The target was a cyclic-phosphate processing Receiver domain-containing protein. Its binding site combined a helix face bearing leucines and glutamates, a short stretch of strand, and neighbouring loops that included both ends of the chain.

Target sequence: MINVYLDDIRPCPRGFVAARSAEECLLLLTECEVDILSLDYELGFGQPNGLAVVHGLIAANKYPKRIFVHSSSMLGRANMVRDLRAANPAGVEVHDGPMPPSVLREAAEERRDA

The binder was a nanobody of 123 residues, with this starting sequence: EVQLLESGGGEVQPGGSLRLSCAASGFTISSSIMSWYRQAPGKQREWVSTISNEGSTMYAESVKGRFTISRDNAKNTLYLQMSSLRAEDTAVYYCAKLRSGGSLFSASDQAYWGQGTLVTVKP

Here is the predicted structure of the unmutated complex.
Amino acid sequence: MINVYLDDIRPCPRGFVAARSAEECLLLLTECEVDILSLDYELGFGQPNGLAVVHGLIAANKYPKRIFVHSSSMLGRANMVRDLRAANPAGVEVHDGPMPPSVLREAAEERRDA
Amino acid sequence: EVQLLESGGGEVQPGGSLRLSCAASGFTISSSIMSWYRQAPGKQREWVSTISNEGSTMYAESVKGRFTISRDNAKNTLYLQMSSLRAEDTAVYYCAKLRSGGSLFSASDQAYWGQGTLVTVKP
Repeated sequence: MINVYLDDIRPCPRGFVAARSAEECLLLLTECEVDILSLDYELGFGQPNGLAVVHGLIAANKYPKRIFVHSSSMLGRANMVRDLRAANPAGVEVHDGPMPPSVLREAAEERRDA
Repeated sequence: EVQLLESGGGEVQPGGSLRLSCAASGFTISSSIMSWYRQAPGKQREWVSTISNEGSTMYAESVKGRFTISRDNAKNTLYLQMSSLRAEDTAVYYCAKLRSGGSLFSASDQAYWGQGTLVTVKP
């Protein structure tokens, strides 16, 4: 499995693959098995935002194992978490906030051991 | 030192087939996200195909169904099997290794490139 970090600007953490747009993120989610997905909301002027990824996950009914939302946009984060929790996908963790240090350390160590 | 060396390019007729190889050294190809890109004359490098470290494969829409990415871990070599070739596939083909934390769809996020191998599809 791979870990995906959706952000148009911020540096991607160790152990993650960057997605710079909703389209890129959805392609990764469709074609790969994903363990951790961390979502931003705002992805640049004129671009679909992170809610487009959430709606794509719901429409495909295919989810990563763990979802975090690292966006500083309070409304964007609330909307993404609301829609994911309303879909209530079985066996999927949905976290209202960024990854804690323990999760970041876990992801970095998986790449080292591989 | 990381090195990537493409081979297998050449001239083919439309509808023909070629297999490109990319011999890797200085890292383990099976632990990396590896891609093929191509660049036609006067154009930017464009993403063609990726194989993830877990073995998942992805393709640009323009080549889906015609190209197959694969790897041989024992030989530390990446492959691109191309079939049903068209004039629009004429380009220099490059293999690339994604940098830590990069987007596999972005040429600027690739840490290492090969020198390229030319594929020409002639009428």

Residues were numbered sequentially along each chain, without an antibody numbering scheme, and the nanobody's three binding loops are called CDR1, CDR2 and CDR3. All structures and binding effects were computed, and none was measured. Each candidate carried one replacement in the running best, initially the starting design, and the replacement was carried forward only if it improved predicted binding.

The first candidate carried Asn53Leu in CDR2, where the asparagine only grazed the target's Ile2. When the leucine was introduced, the predicted complex was weaker. The candidate could not be placed on the target with confidence, so its contacts were unknown. A hydrophobic neighbour was apparently not enough to make this position suit leucine, perhaps because the polar amide helped to shape the loop.

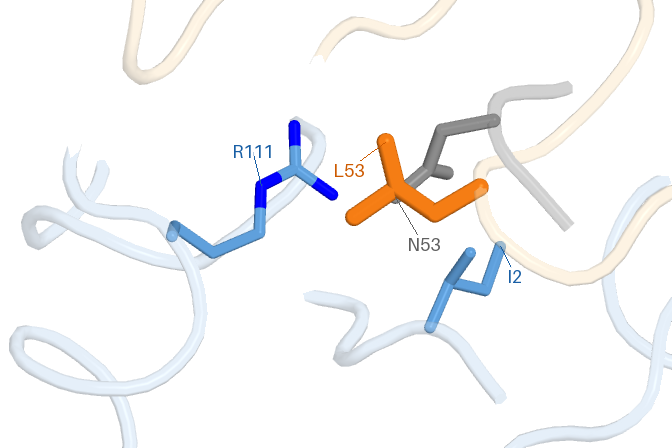
Asn53Leu is shown near the target's Ile2 and Arg111, with the old side chain gray, the new one orange and target residues blue. Each close-up shows one of several predicted models, with close polar atoms joined by dashes; only those that persist from model to model count as bonds in the text.

Further along CDR2, Ser56Asn exchanged a small hydroxyl side chain, which rested against the target's Cys32, for a larger amide. The replacement amounted to a downgrade in predicted binding. No reliable pose emerged, but one plausible reading was that the space beside Cys32 accommodated little more than a serine.

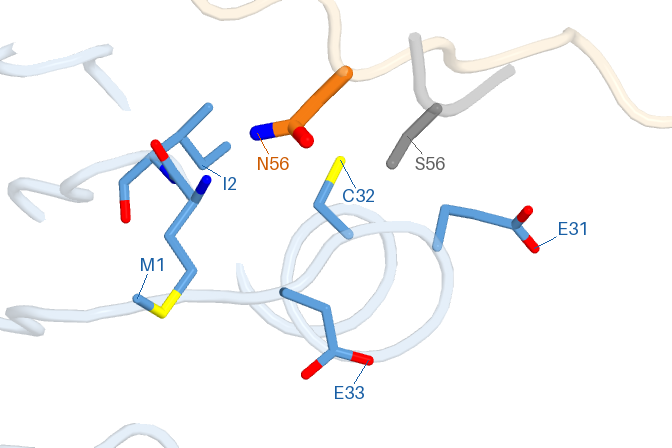
Ser56Asn is shown with the target's Met1, Ile2, Glu31, Cys32 and Glu33.

In CDR3, Leu98Glu put a carboxylate in place of a leucine that lightly touched the target's Val17. Following this replacement, the modelled complex was far less stable, and its geometry was uncertain. So small a contact hardly explained so large a loss. The leucine may have supported the loop, or the glutamate may have been costly to strip of water beside a nonpolar surface.

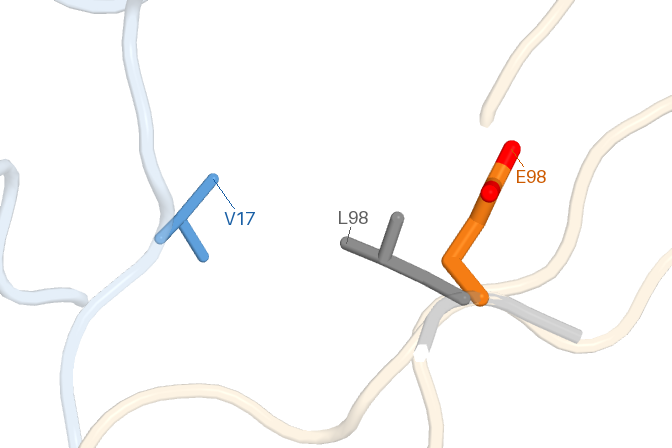
Leu98Glu is laid onto the earlier design's pose beside the target's Val17.

Glu54Ile altered a CDR2 glutamate that lay against the target's Met1 and formed a hydrogen bond to its backbone. Carrying isoleucine, the nanobody was expected to bind far more weakly than the running best. Although no dependable structure was obtained, a hydrocarbon side chain cannot form a hydrogen bond, which suggested that nonpolar contact alone was insufficient here.

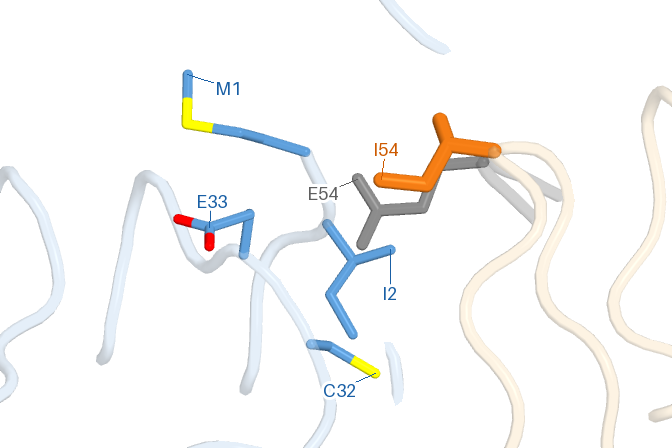
Glu54Ile is overlaid on the earlier pose with the target's Met1, Ile2, Cys32 and Glu33.

Glu54Asn replaced the same partner of the target's Met1 with a polar, uncharged residue. The prediction for binding was worse, and the new contacts could not be assigned. Asparagine can form hydrogen bonds, but it is one carbon shorter than glutamate, so reach or charge probably mattered in addition to polarity.

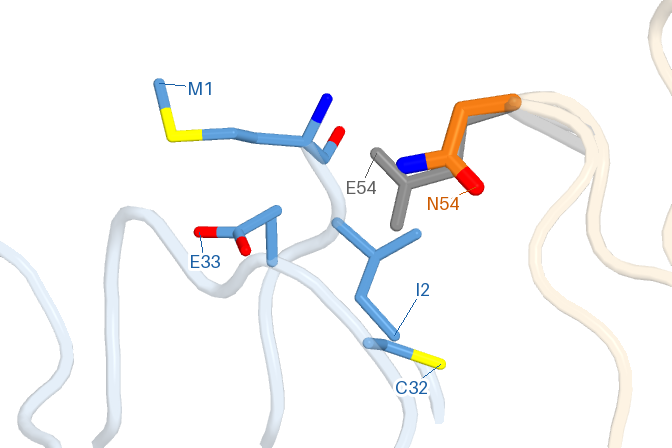
Glu54Asn is superimposed on the earlier pose near the target's Met1, Ile2, Cys32 and Glu33.

Glu54Arg reversed the charge at this contact with the target's Met1 while keeping a long side chain. When arginine was introduced, the computed complex was weaker and had no well-defined arrangement. Length alone thus seemed inadequate. An arginine side chain donates hydrogen bonds where glutamate accepts them, and it may also have been ill suited to the target's positively charged amino terminus.

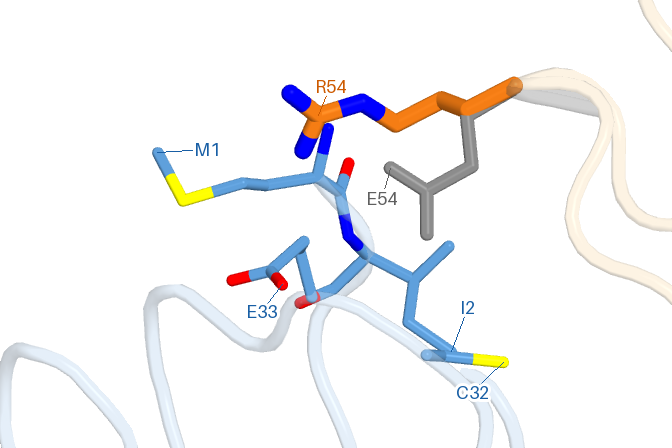
Glu54Arg is laid onto the earlier pose alongside the target's Met1, Ile2, Cys32 and Glu33.

Gly102Phe added an aromatic ring at a CDR3 position whose backbone was hydrogen-bonded to the backbone of the target's Ala18, in the strand. This was a downgrade to modelled binding, and the position of the ring remained unresolved. Backbone pairing requires two chains to approach closely, and glycine, with no side chain and unusual conformational freedom, probably made that approach easier.

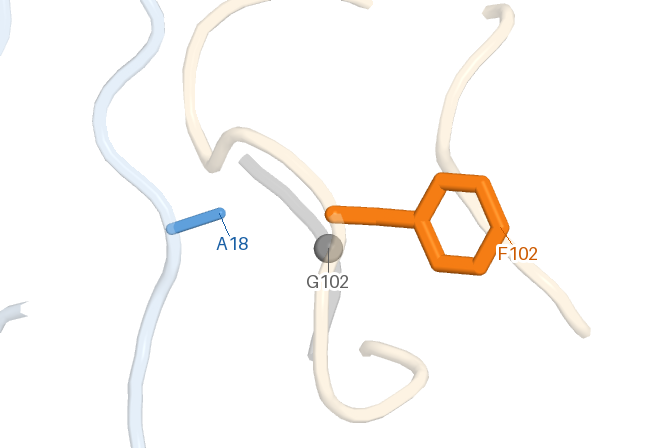
Gly102Phe is shown beside the target's Ala18.

Asp109Ser removed a negative charge from CDR3, at a residue in marginal contact with the target's Arg20. Following the replacement, the complex was predicted to be less stable. No trustworthy pose was available, but opposite charges attract without close packing, so the aspartate may have contributed more than its slight contact implied.

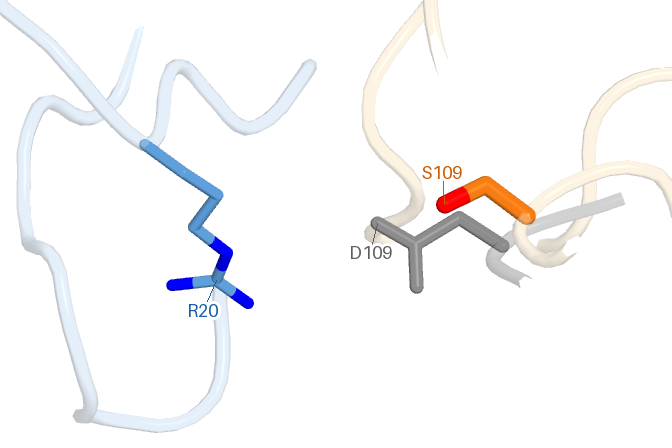
Asp109Ser is shown with the target's Arg20.

Ser106Asp added a negative charge to the same loop, at a serine that had no consistent contact with the target. Carrying this aspartate, the nanobody was predicted to be a stronger binder than the running best. Asp106 formed a salt bridge with the target's Arg20, and the gain most likely came from giving an unengaged position a complementary partner. This candidate became the running best.

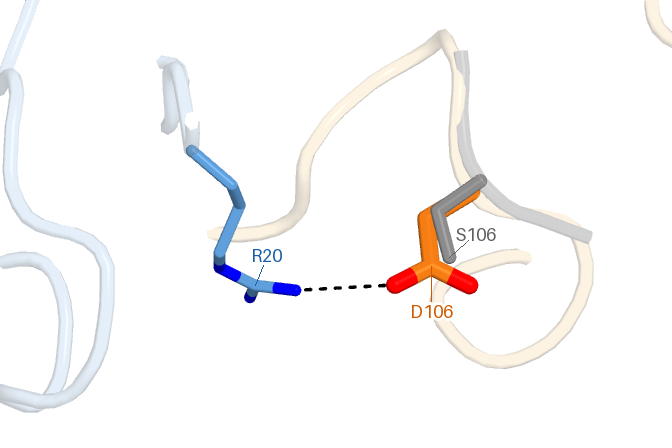
Ser106Asp is shown next to the target's Arg20.

With Asp106 in place, Glu54Asn was examined again, shortening the CDR2 side chain that bonded to the backbone of the target's Met1. The computed verdict was far worse, with no credible binding geometry. The salt bridge in CDR3 had evidently not made the glutamate in CDR2 dispensable.

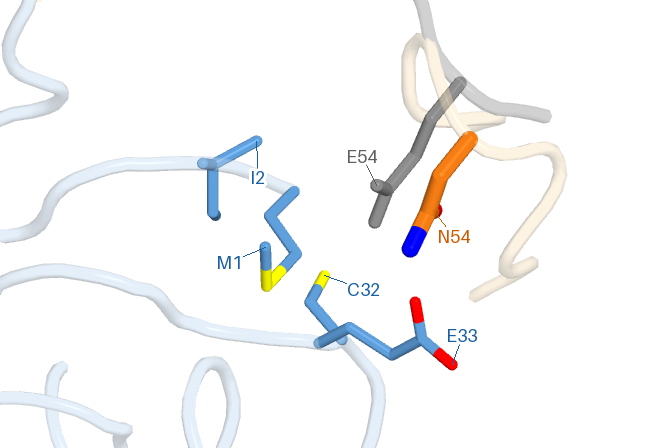
Glu54Asn is shown among the target's Met1, Ile2, Cys32 and Glu33.

Glu54Pro substituted a rigid ring for the flexible glutamate beside the target's Met1. When proline was introduced, the modelled complex was weaker. The proline settled against the target's Ile2, while both the packing and the hydrogen bond with Met1 disappeared. Together with the other replacements at this position, the result suggested a need for glutamate's combination of reach and a charged hydrogen-bond acceptor.

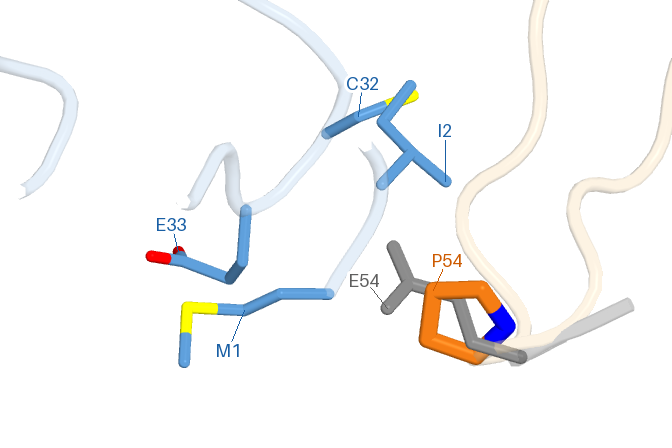
Glu54Pro is shown with the target's Met1, Ile2, Cys32 and Glu33.

Ser56Val placed a branched, nonpolar side chain where the CDR2 serine met the target's Cys32. It proved a large downgrade in predicted binding, and no pose could be assigned with confidence. Valine might seem a good partner for cysteine, but its branching puts bulk close to the backbone. As with asparagine, crowding or loss of the hydroxyl was a possible cause.

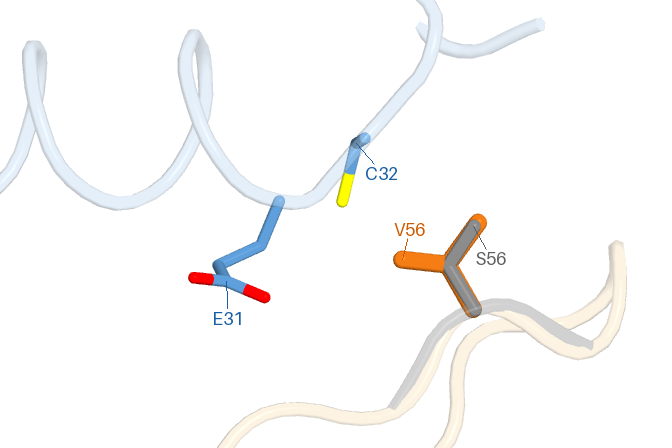
Ser56Val is overlaid on the earlier pose beside the target's Glu31 and Cys32.

Arg99Ser removed a CDR3 arginine that lay close to another positive charge, the target's Arg20. Following this replacement, the computed complex was far less stable and its arrangement unclear. The contacts did not explain the result, since relieving repulsion would ordinarily help. The arginine may have organized its own loop, which also held Asp106 and Asp109.

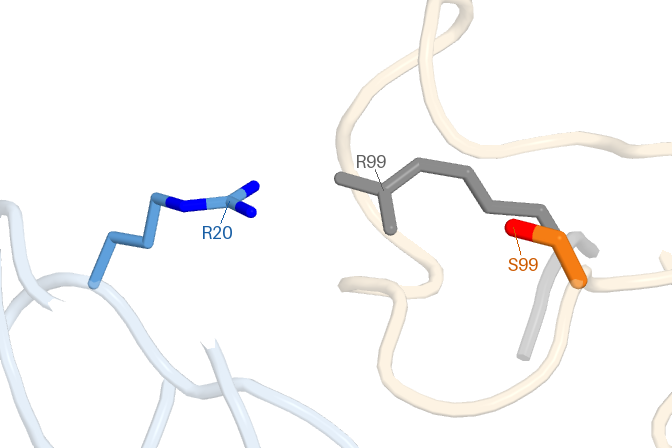
Arg99Ser is shown near the target's Arg20.

Met58Leu exchanged one hydrophobic residue for another in CDR2, where the methionine of the running best touched the target's Glu31 and Cys32. Carrying leucine, the nanobody was expected to bind more strongly. Leu58 kept both contacts and also reached Leu27 and Leu28 on the target's helix. Its branched, less flexible side chain probably fitted that nonpolar patch better, and it joined Asp106 in the running best.

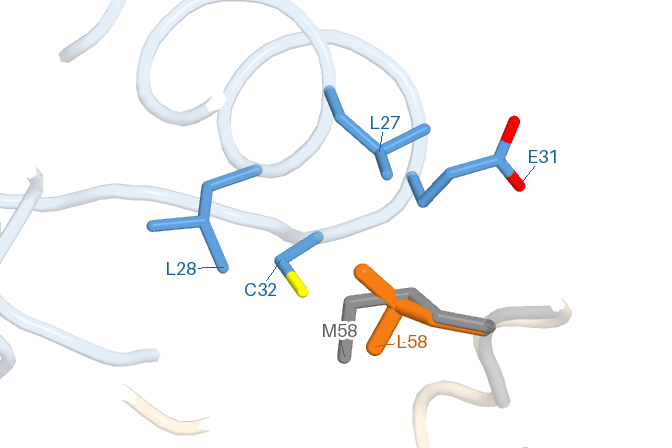
Met58Leu is shown with the target's Leu27, Leu28, Glu31 and Cys32.

In CDR1, Ile33Trp enlarged a residue that only brushed the target's Val17. When tryptophan was introduced, the predicted complex was tighter. Trp33 lay against the target's Ile2, Val17 and Leu28, and elsewhere the binder's Ser103 gained contact with the target's Arg20. The broad indole ring appeared to span hydrophobic residues from a loop, a strand and a helix, a surface that isoleucine was too small to cover. Trp33 was carried forward with Leu58 and Asp106.

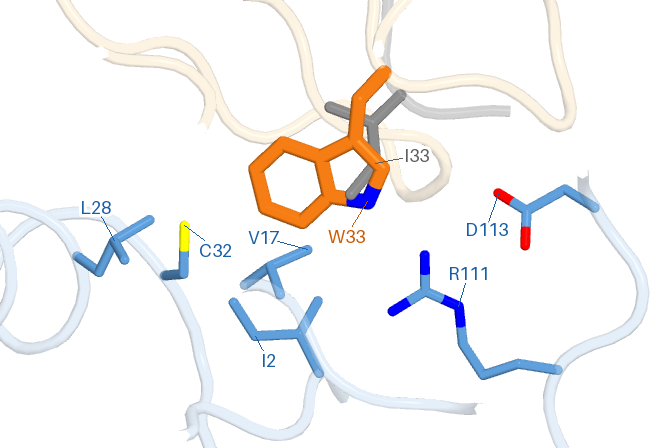
Ile33Trp is shown with the target's Ile2, Val17, Leu28, Cys32, Arg111 and Asp113.

In CDR3, Ser103Phe enlarged a residue that touched the target's Ala18 and Arg20 and formed a hydrogen bond with its Glu24. The replacement was a large downgrade to computed binding. Phe103 contacted the target's Asp7, Asp8, Ile9, Ala18, Ala19 and Arg20, while the binder's Leu104 gained contact with the target's Val17 and a backbone hydrogen bond to Ala18. However, the bond to Glu24 was lost, and the target's Arg20 no longer paired with the binder's Asp109 or lay near its Arg99. The ring seemed to have rearranged the loop, sacrificing polar interactions that the wider packing could not repay.

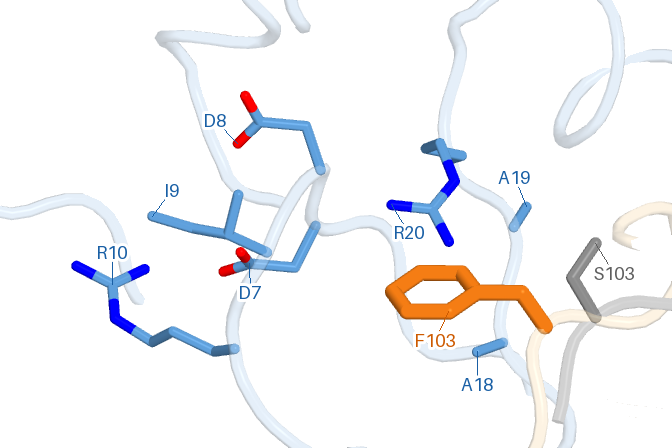
Ser103Phe is shown with the target's Asp7 to Arg10 and Ala18 to Arg20.

Ser56Gly removed the CDR2 side chain that rested on the target's Cys32. Following the replacement, the modelled complex was less stable, and the glycine made no lasting contact with the target. Since asparagine and valine had also ranked lower, serine appeared large enough to reach Cys32 yet small enough to avoid crowding. Glycine may also have loosened the loop.

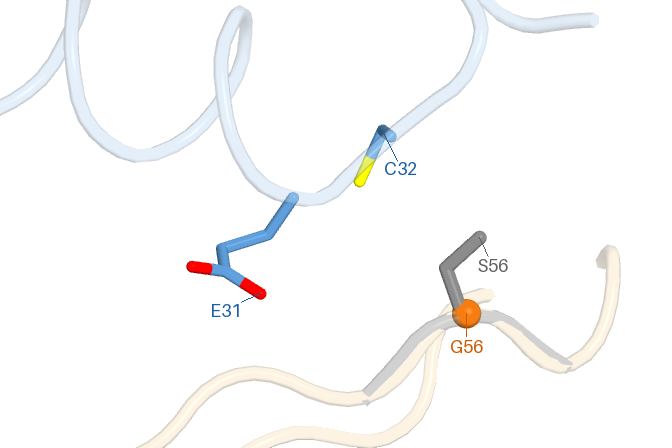
Ser56Gly is shown beside the target's Glu31 and Cys32.

Gly102Ala added a methyl group where the CDR3 backbone paired with the target's Ala18. Carrying alanine, the nanobody was predicted to be a weaker binder than the running best. The hydrogen bond gave way to a glancing contact. The binder's Leu104 gained a backbone hydrogen bond to the target's Glu24, and its Phe105 traded the target's Leu28 for Glu23. The binder's Ser56 and Arg99 also parted from the target's Cys32 and Arg20, respectively. These scattered changes suggested that even a minimal side chain shifted the seating of the nanobody, consistent with the result for phenylalanine.

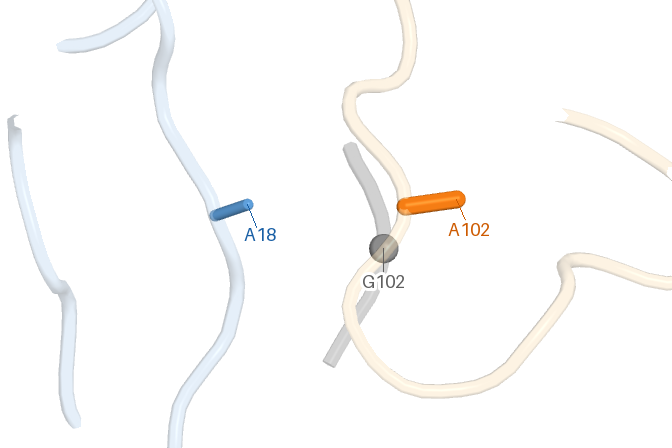
Gly102Ala is shown next to the target's Ala18.

Trp33Met put a flexible hydrophobic chain in place of the CDR1 ring that covered the target's Ile2, Val17 and Leu28. The predicted outcome was worse binding. Methionine held no steady contact with the target, and the binder's Ser103 lost its contact with the target's Arg20. Like the original isoleucine, methionine was nonpolar but apparently lacked the breadth to span this patch.

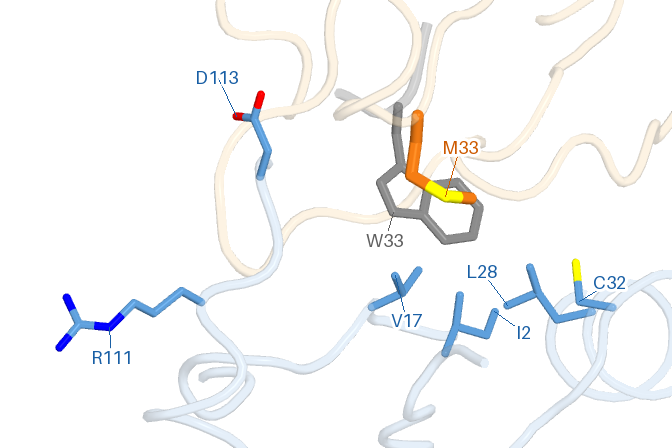
Trp33Met is shown with the target's Ile2, Val17, Leu28, Cys32, Arg111 and Asp113.

The best design overall combined Ile33Trp, Met58Leu and Ser106Asp. It ranked far above the starting design in predicted binding, and its interface was modelled with confidence.

Final sequence: EVQLLESGGGEVQPGGSLRLSCAASGFTISSSWMSWYRQAPGKQREWVSTISNEGSTLYAESVKGRFTISRDNAKNTLYLQMSSLRAEDTAVYYCAKLRSGGSLFDASDQAYWGQGTLVTVKP

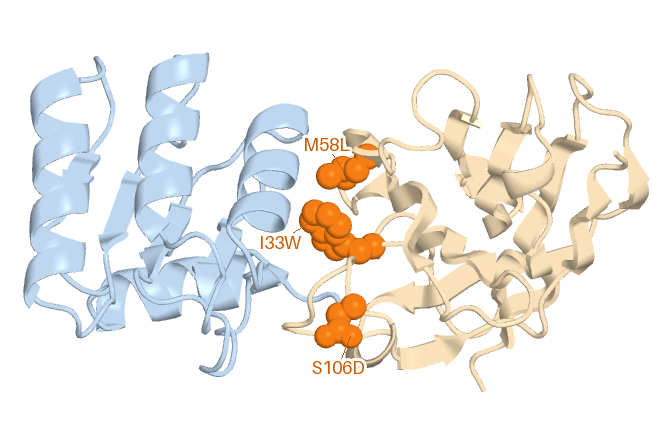
The final complex is shown with the target pale blue, the binder pale orange and the side chains that differ from the start as orange spheres.

The predictions favored a binder that covered the target's hydrophobic patch with well-fitted side chains: a broad aromatic at position 33 against the target's Ile2, Val17 and Leu28, and a leucine at position 58 against its Leu27, Leu28 and Glu31. The binder's Trp47 and Phe105 also lay on the helix, its Lys64 formed a salt bridge with the target's Glu31, and its Lys97 hydrogen-bonded to the backbone of the target's Ala114, although these four residues were never varied.

Around that patch, the predictions favored specific polar partners. These were aspartates at binder positions 106 and 109 for the target's Arg20, glutamate at 54 for the backbone of its Met1, and serine at 103 for its Glu24. Close approaches suited small residues, with serine at 56 beside the target's Cys32 and glycine at 102 against its Ala18. The changes to avoid were added bulk at binder positions 56, 102 or 103, removal of the side chain at 56, and loss of the carboxylate at 54 or 109. The predictions also favored keeping the binder's Asn53, Leu98 and Arg99, whose value could not be read from their contacts alone.